# Nanobody design against an acidic surface of acylphosphatase

This site on acylphosphatase asked a binder to cover small, largely nonpolar helical residues while accommodating nearby carboxylates. Burying a carboxylate strips away its water, a cost that hydrogen bonds or opposite charges must repay. All structures and outcomes here were computed rather than measured, with each effect judged by comparing predicted interfaces.

Target sequence: MERVTAVARGRVQGVGYRYYVSECAHATGIHGWVKNEPDGTVRIVAESSPAALDDFIRLAHARNDPVIRVDEITVEKGQATGEFHGFRVSW

Starting nanobody: QVQLQESGGGLVQPGGSLRLSCAASGFTSNTLFMSWVRQAPGEGREWVSTILWSNDRIYYADSVKGRFTIARDNVKNTLYLLMDSLKSDDTAVYYCARYLRGSPRGIYWGQGTQVTVSS

Here is the predicted structure of the unmutated complex.
């Protein structure tokens, strides 16, 4: 069980990206949250197994989407706390 | 437009088995993943299992691990859920869901098939 804090950069706000990330998290059993940041980025905090987190981050790149464009995702790994019980879109 | 149709539900005794099918009648080219989701009477929807299209990695909810198996048939464009060791708690309407990337992006649901586990 690991924690990932990820920051996505690109055309990621106002394009349905947080909802897309939420669907990816549910599909891989990820707990945590996703939030828009004032600087135009999207922050994601996720906890799960290493394999599930790898799949989740790969999905979060939203490759070949005509509207969402993710230029970069910066990932920091840490220890899971087990504090999350679902995946939420935070505002 | 993608259309999904579930079948294979029914009444079964505890400990029994069922196989659910989900036939996709639209197309197919931008699938990110497909999932089974269930809804018991008076409850919210509960995620059951997912298969990722790119690498065939499979995820299960803890409540069904070891009892349920998700599988797909790429020739028939059909998703299966093989359910063994059924319990009364598994009673629900089971939906398949397909997430498409691209245009239009989104999640598409079938109409559901009822599974009832009772003695």
């Amino acid at each position: 069980m690991e924690r990932v804090t990820a920051v996505a950069r690109g055309r990621v706000q106002g394009v349905g990206y947080r909802y897309y990330v939420s669907e990816c998290a549910h599909a891989t059993g990820i707990h945590g949250w996703v939030k828009n940041e004032p600087d135009g980025t999207v922050r994601i905090v996720a906890e799960s197994s290493p394999a599930a987190l790898d799949d989740f981050i790969r999905l979060a790149h939203a490759r070949n989407d005509p509207v969402i464009r993710v230029d970069e995702i910066t990932v920091e790994k840490g220890q899971a706390t087990g504090e999350f019980h679902g995946f939420r879109v935070s505002w | 437009q993608v259309q999904l149709q579930e079948s294979g539900g029914g009444l079964v005794q505890p400990g029994g088995s069922l196989r659910l099918s989900c036939a996709a009648s639209g197309f197919t080219s931008n699938t990110l993943f497909m999932s089974w989701v269930r809804q018991a009477p008076g409850e919210g929807r509960e995620w059951v299992s997912t298969i990722l299209w790119s690498n065939d990695r499979i995820y299960y909810a803890d409540s069904v691990k070891g009892r349920f198996t998700i599988a797909r048939d790429n020739v028939k464009n059909t998703l299966y859920l093989l359910m063994d060791s059924l319990k009364s708690d598994d009673t629900a309407v089971y939906y398949c869901a397909r997430y498409l990337r691209g245009s239009p992006r989104g999640i598409y649901w079938g109409q559901g098939t009822q599974v009832t586990v009772s003695s």

Numbering runs sequentially along each chain. In the starting model, the nanobody's CDR2 surrounded target D55, while its F33, W47 and T50 lay against target A27. CDR3 reached target Y20, E23 and the loop carrying D65. A script chose the mutations, all in the binder, and applied them to the parent sequence, meaning the best design up to that point.

## The helical face and the binder's aromatic residues

The first candidate combined F33Y, R101K and R105K. F33 had rested on target A27, and R101 had grazed target R63 and N64. R105 had lain against target I68, with a salt bridge to target D65 and a hydrogen bond to the backbone of target V15. Predicted affinity fell sharply, and no reliable binding mode emerged. A buried hydroxyl or the loss of arginine's bonding geometry could have been responsible.

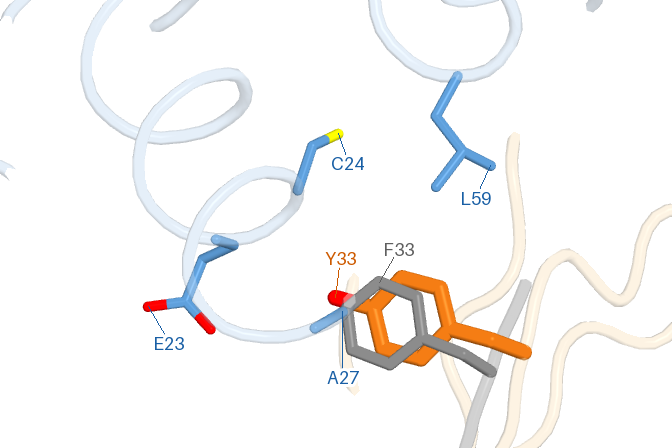
F33Y is shown with the old side chain in gray, the new one in orange, and target E23, C24, A27 and L59 in blue. Each close-up shows one of several predicted models, with close polar atoms joined by dashes; some don't hold up in repeat predictions, and the text doesn't count them.

Y59N, made alone, replaced a tyrosine that lay across target T28, A52 and D55 and hydrogen-bonded to that aspartate. The candidate ranked far worse and could not be placed with confidence. Asparagine probably lacked both the surface to cover this patch and the reach to bond with the carboxylate.

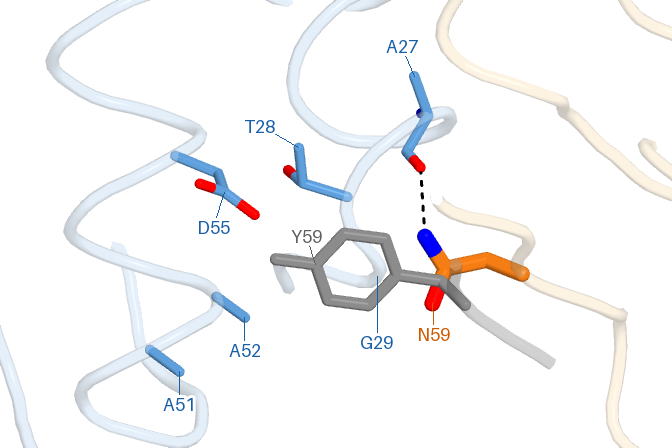
Y59N is shown beside target T28, A52 and D55.

The next candidate carried F33Y, R57N and Y59F, altering the contact with target A27, the salt bridge from R57 to target D55, and the tyrosine bonded to the same acid. The modelled interaction became much weaker, with an uncertain pose. Depriving target D55 of polar partners was a plausible cause, although F33Y may have contributed.

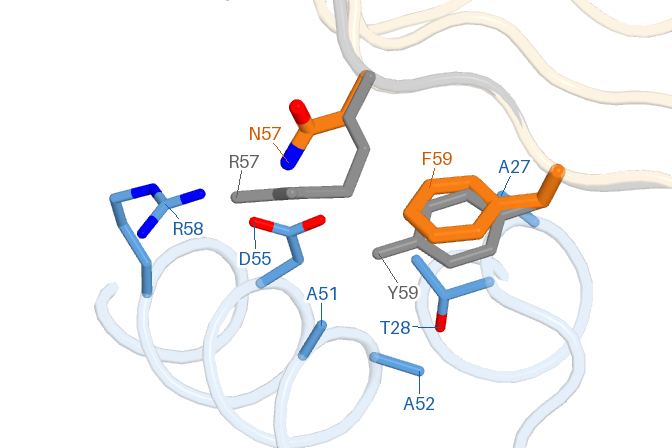
Y59F and R57N are laid onto the parent's pose near target T28, D55 and R58.

L32N, Y59W and Y99L were tried together. Besides the tyrosine at target D55, they changed L32, which touched target Y20, and Y99, which touched target Y20 and E23. Predicted affinity dropped steeply, and no convincing arrangement was found. Tryptophan may have been too bulky, or the cover over target Y20 too thin.

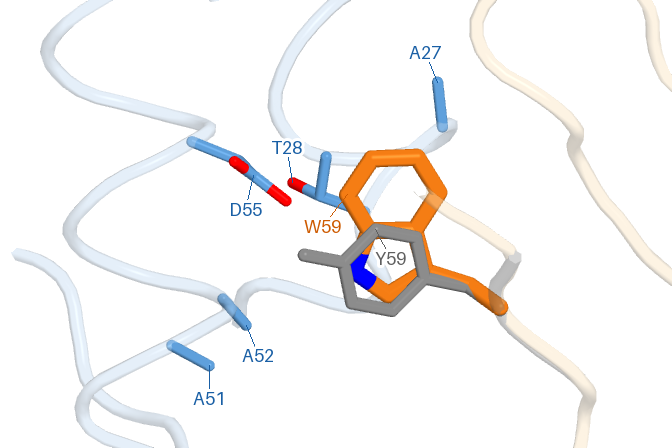
Y59W is superimposed on the parent's pose beside target T28, A52 and D55.

L52Y and I107N changed a leucine resting against target D55 and an isoleucine at the fringe of target E23. This pair ranked far below the parent sequence and gave no dependable pose. A bulky ring at position 52 might have crowded the CDR2 contacts.

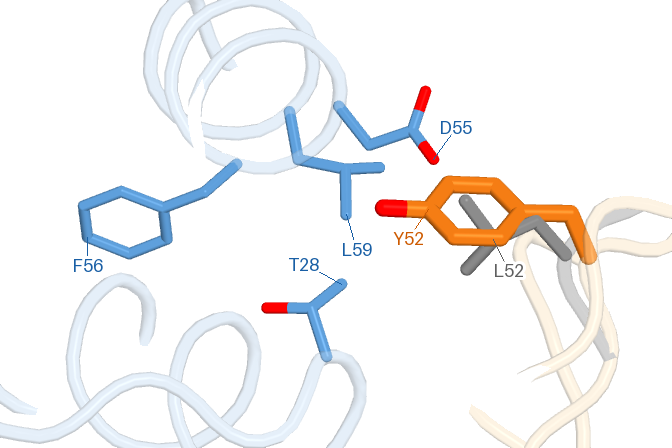
L52Y is laid onto the parent's pose among target T28, D55, F56 and L59.

L32T with Y59L altered the contact with target Y20 and the ring over target T28, A52 and D55. The combination was expected to reduce affinity greatly, and its placement was unresolved. Leucine offers neither a flat ring nor a hydroxyl, which may have mattered here.

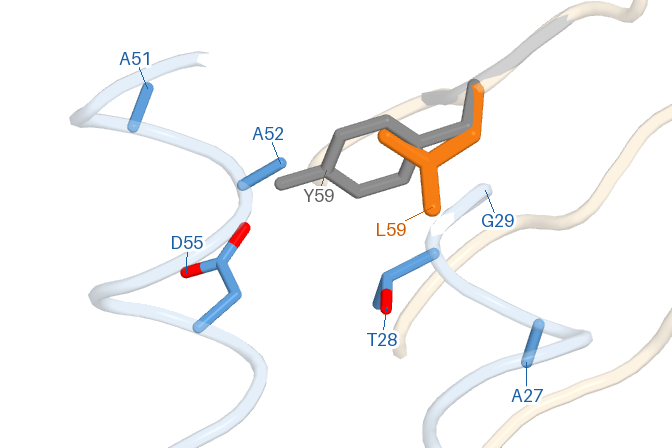
Y59L is overlaid on the parent's pose near target T28, A52 and D55.

L52Y returned with R105N and I107L, replacing the leucine on target D55, the arginine bonded to target V15 and D65, and the isoleucine near target E23. The candidate ranked far worse, without a credible pose. L52Y was a shared suspect but was never isolated, and asparagine could not supply arginine's charge.

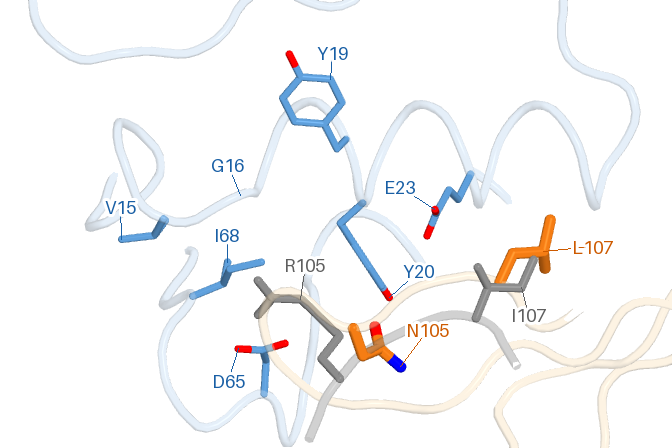
R105N and I107L are shown near target V15, E23, D65 and I68.

Y59I and R101Y replaced the tyrosine bonded to target D55 and the arginine that skimmed target R63 and N64. A large fall in predicted affinity followed, with no trustworthy complex to inspect. Isoleucine's nonpolar side chain, unable to bond with the aspartate, offered one explanation.

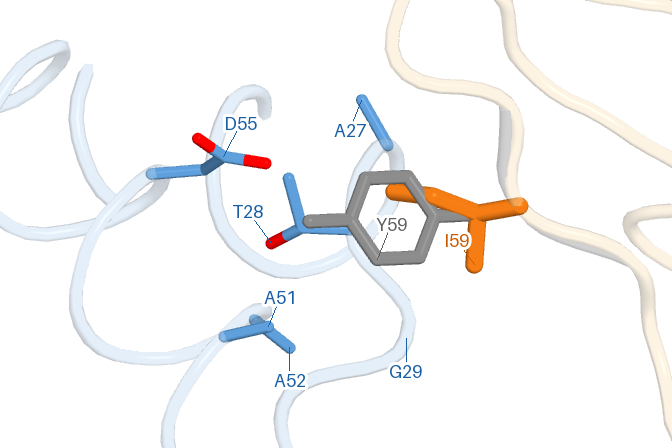
Y59I is placed on the parent's pose beside target T28, A52 and D55.

N55D and Y59K both changed binder residues that hydrogen-bonded to target D55. The modelled interaction weakened greatly, and the pose was unreliable. The new aspartate may have repelled the target's, while lysine, despite its complementary charge, probably could not reproduce the packing of a ring.

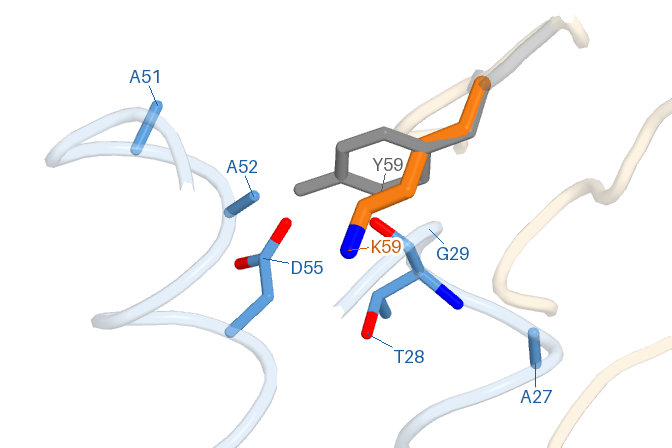
Y59K is laid onto the parent's pose near target A51, A52 and D55.

## The target's D65 loop and the edge of CDR2

S54E and R101G changed a serine with no consistent partner and the arginine that brushed target R63 and N64. Predicted affinity rose, and this candidate became the parent sequence. E54 formed a salt bridge with target R58, while G101 lightly touched target Y20 and D65. F33 reached target L59, Y99 traded packing on target Y20 for a hydrogen bond to target E23, and R105 lost its bonds to the target. The gain could have come from the new charge pair, from removing a positive side chain near target R63, or from both.

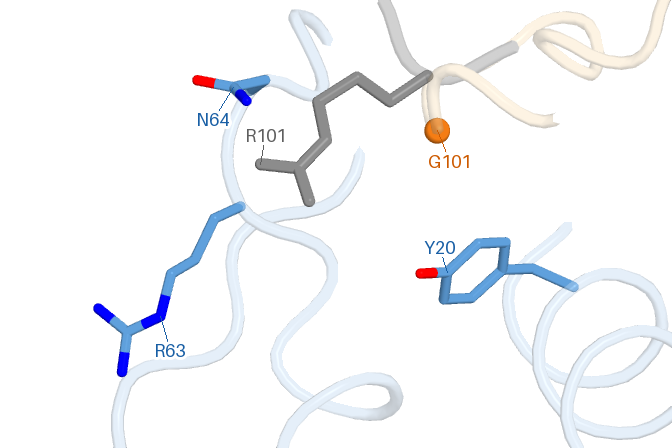
R101G is shown near target Y20, R63 and N64.

F33V and G102Y replaced the ring now covering target C24, A27 and L59 and a glycine whose backbone bonded to target D65. The candidate ranked worse. Y102 lay against target R58, L59, A62 and R63 and made hydrogen bonds there, but V33 kept only target L59. The new contacts apparently did not repay the lost packing or the loss of glycine's flexibility.

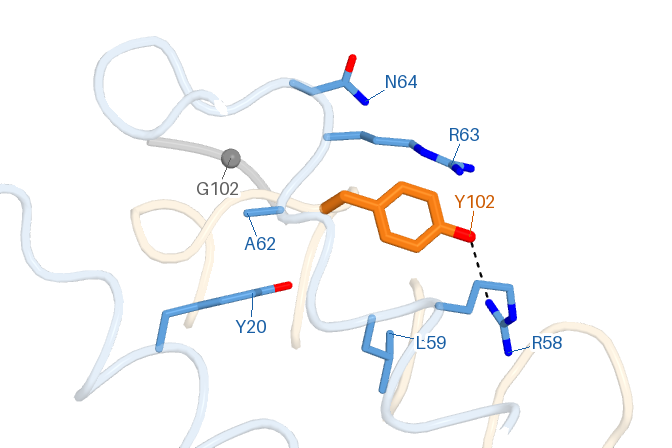
G102Y is shown near target R58, L59 and R63, with the parent laid onto the new pose.

G102H and R105F changed that same glycine and an arginine that by then had no stable contact. Predicted affinity was essentially unchanged, so the parent sequence stayed. H102 touched target G16 and I68 and hydrogen-bonded to target D65, while F105 found no partner. Y99 lost its bond to target E23, perhaps offsetting any gain.

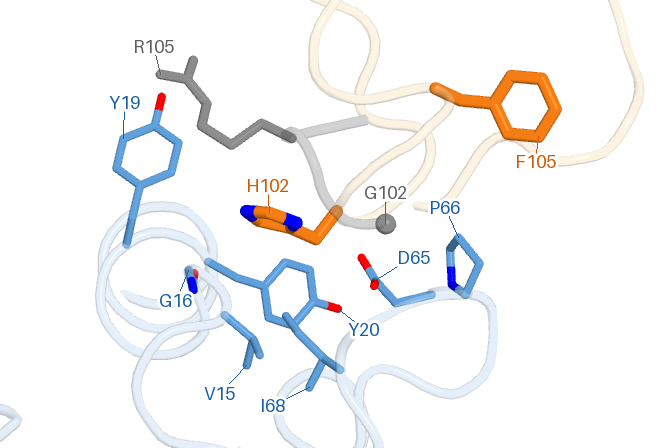
G102H and R105F are shown near target G16, D65 and I68.

N30S and G101K altered two marginal contacts, the first with target N64 and the second with target Y20 and D65. The modelled interaction got weaker. Neither new residue engaged the target steadily, and although some contacts formed elsewhere, Y99 and G102 lost their hydrogen bonds to target E23 and D65. A long, positive side chain at position 101 may have disturbed the loop.

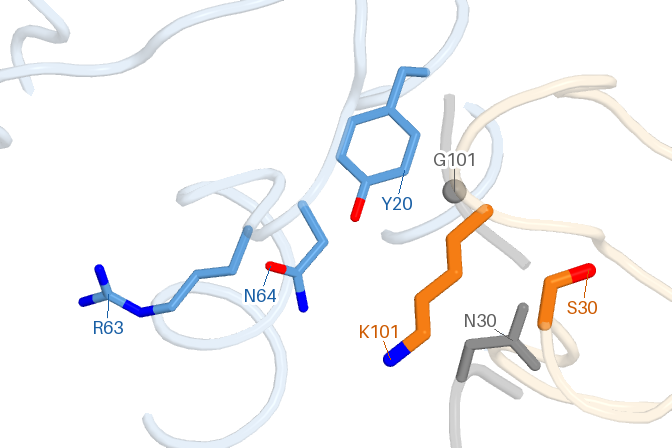
G101K and N30S are shown near target Y20, R63 and N64.

I58T, made alone, changed a CDR2 residue with no lasting target contact. It was expected to enhance affinity and was carried forward. T58 made no steady contact either, but R105 regained its bonds to target V15 and D65, and S103 met target P66, while G102 and S103 lost backbone bonds to target D65. These distant shifts did not clearly explain the gain.

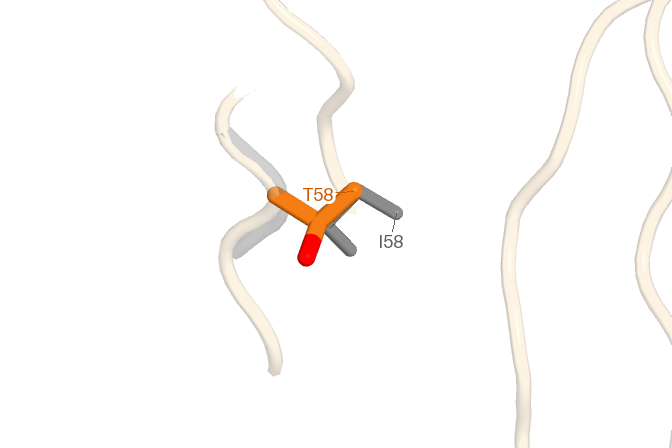
I58T is shown with no target residue close enough to be drawn.

Y59N and R105F then replaced the tyrosine, now bonded to the backbone of target A51 as well as to target D55, and the arginine engaging target V15, D65 and I68. Predicted affinity fell steeply, leaving the pose in doubt. Y59N had done similar damage alone and could have sufficed here.

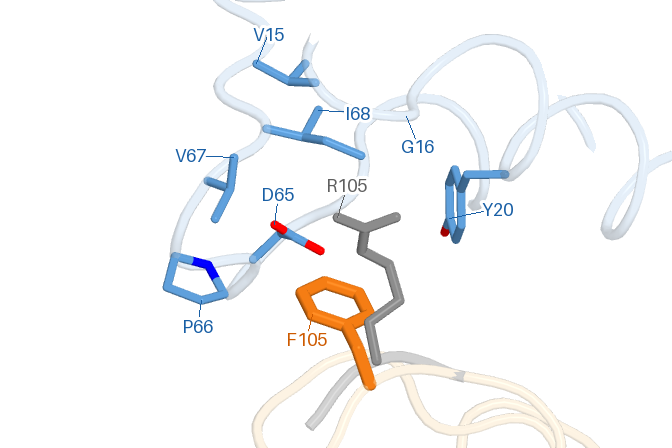
R105F is laid onto the parent's pose near target V15, D65 and I68.

T58I and G101R restored the starting residues at two positions that had no regular target contact. This candidate ranked far worse. I58 remained unengaged, R101 grazed target R63, F33 lost target C24 and L59, and S103 left target P66. The drop exceeded the earlier gain from I58T, suggesting that glycine at 101 also mattered.

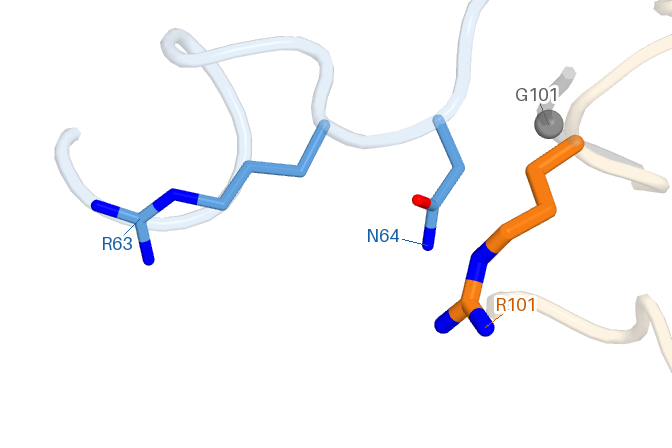
G101R is shown beside target R63 and N64.

## CDR3 and target E23

E54S, G102R and I107S changed a glutamate by then only brushing target R58, a glycine skirting target N64, D65 and P66, and an isoleucine resting on target E23. The modelled interaction became far weaker. Neither serine held a contact, R102 merely grazed target D65 and P66, and R105 lost target I68. Removing the negative charge near target R58 or the cover over target E23 may have been costly.

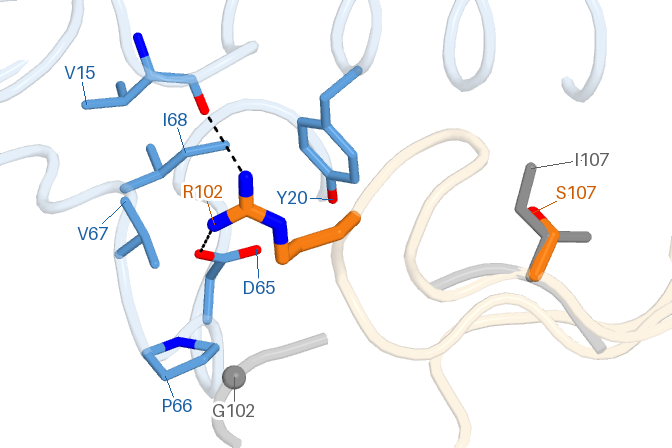
G102R and I107S are shown near target Y20, D65 and P66, with the parent laid onto the new pose.

Y99R, G102R and I107S replaced both residues lying against target E23, along with the glycine beside the D65 loop. Predicted affinity rose, and all three mutations entered the parent sequence. R99 lay against target Y20 and formed a salt bridge with target E23, to which S107 also hydrogen-bonded. R102 rested on target P66, and S103 bonded to target D65 as R105 lost its bonds. Polar partners probably suited target E23 better than packing alone. This candidate differed from the preceding one at both 54 and 99, however, so R99 could not take sole credit.

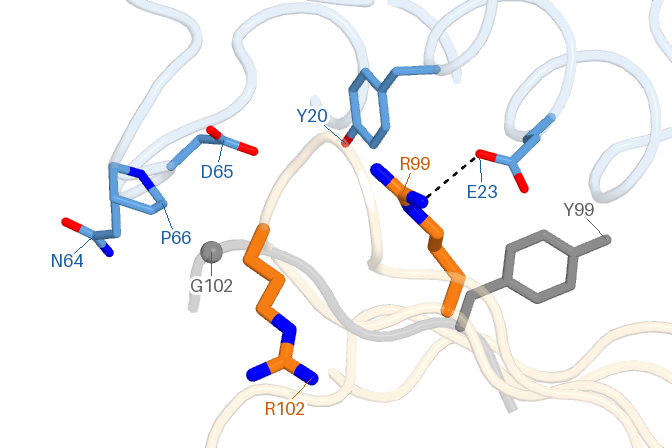
Y99R and G102R are shown near target Y20, E23, D65 and P66.

E54D, R99P and S107G shortened the acid near target R58 and replaced the two residues bonded to target E23. The candidate ranked far worse, and its pose shifted. D54 formed a salt bridge with target R58, but P99 scarcely reached target E23, G107 had no partner, and binder N55 lost its bond to target D55. The lost bonds, perhaps with backbone strain from proline, probably outweighed the new charge pair.

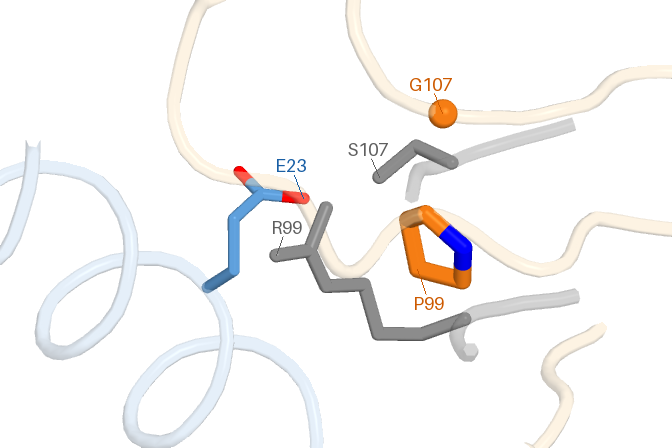
R99P and S107G are shown beside target E23, with the parent laid onto the new pose.

## The whole interface

The best design carried S54E, I58T, Y99R, R101G, G102R and I107S. It ranked far better than the start, and its interface was predicted with confidence.

Final nanobody: QVQLQESGGGLVQPGGSLRLSCAASGFTSNTLFMSWVRQAPGEGREWVSTILWENDRTYYADSVKGRFTIARDNVKNTLYLLMDSLKSDDTAVYYCARRLGRSPRGSYWGQGTQVTVSS

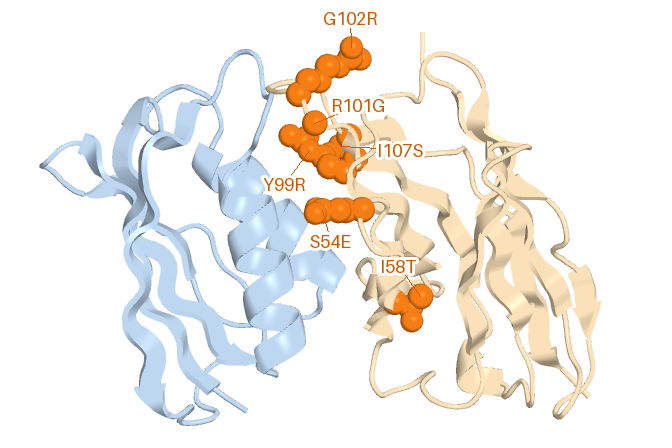
The final complex is shown with the target in pale blue, the binder in pale orange and the mutated side chains as orange spheres.

The predictions favored nonpolar cover over the helical face, with polar partners for each acid. Binder L32, F33 and W47 covered target Y20, C24, A27 and L59, while T50 bonded to the backbone of target A27. Binder L52, N55, R57 and Y59 surrounded target D55. Tyrosine at 59, offering both a ring and a hydroxyl, was the best-supported preference, since every candidate lacking it ranked far worse.

At target E23, the models favored a positive residue at binder position 99 with a small hydrogen-bond donor at 107, while R102 and S103 met the D65 loop. Threonine at binder position 58 helped alone, and glutamate at 54 and glycine at 101 helped as a pair. Mostly on the evidence of combined mutations, the predictions argued against replacing F33, putting a bulky ring at 52 or a long side chain at 101, and stripping target D55 or E23 of polar partners.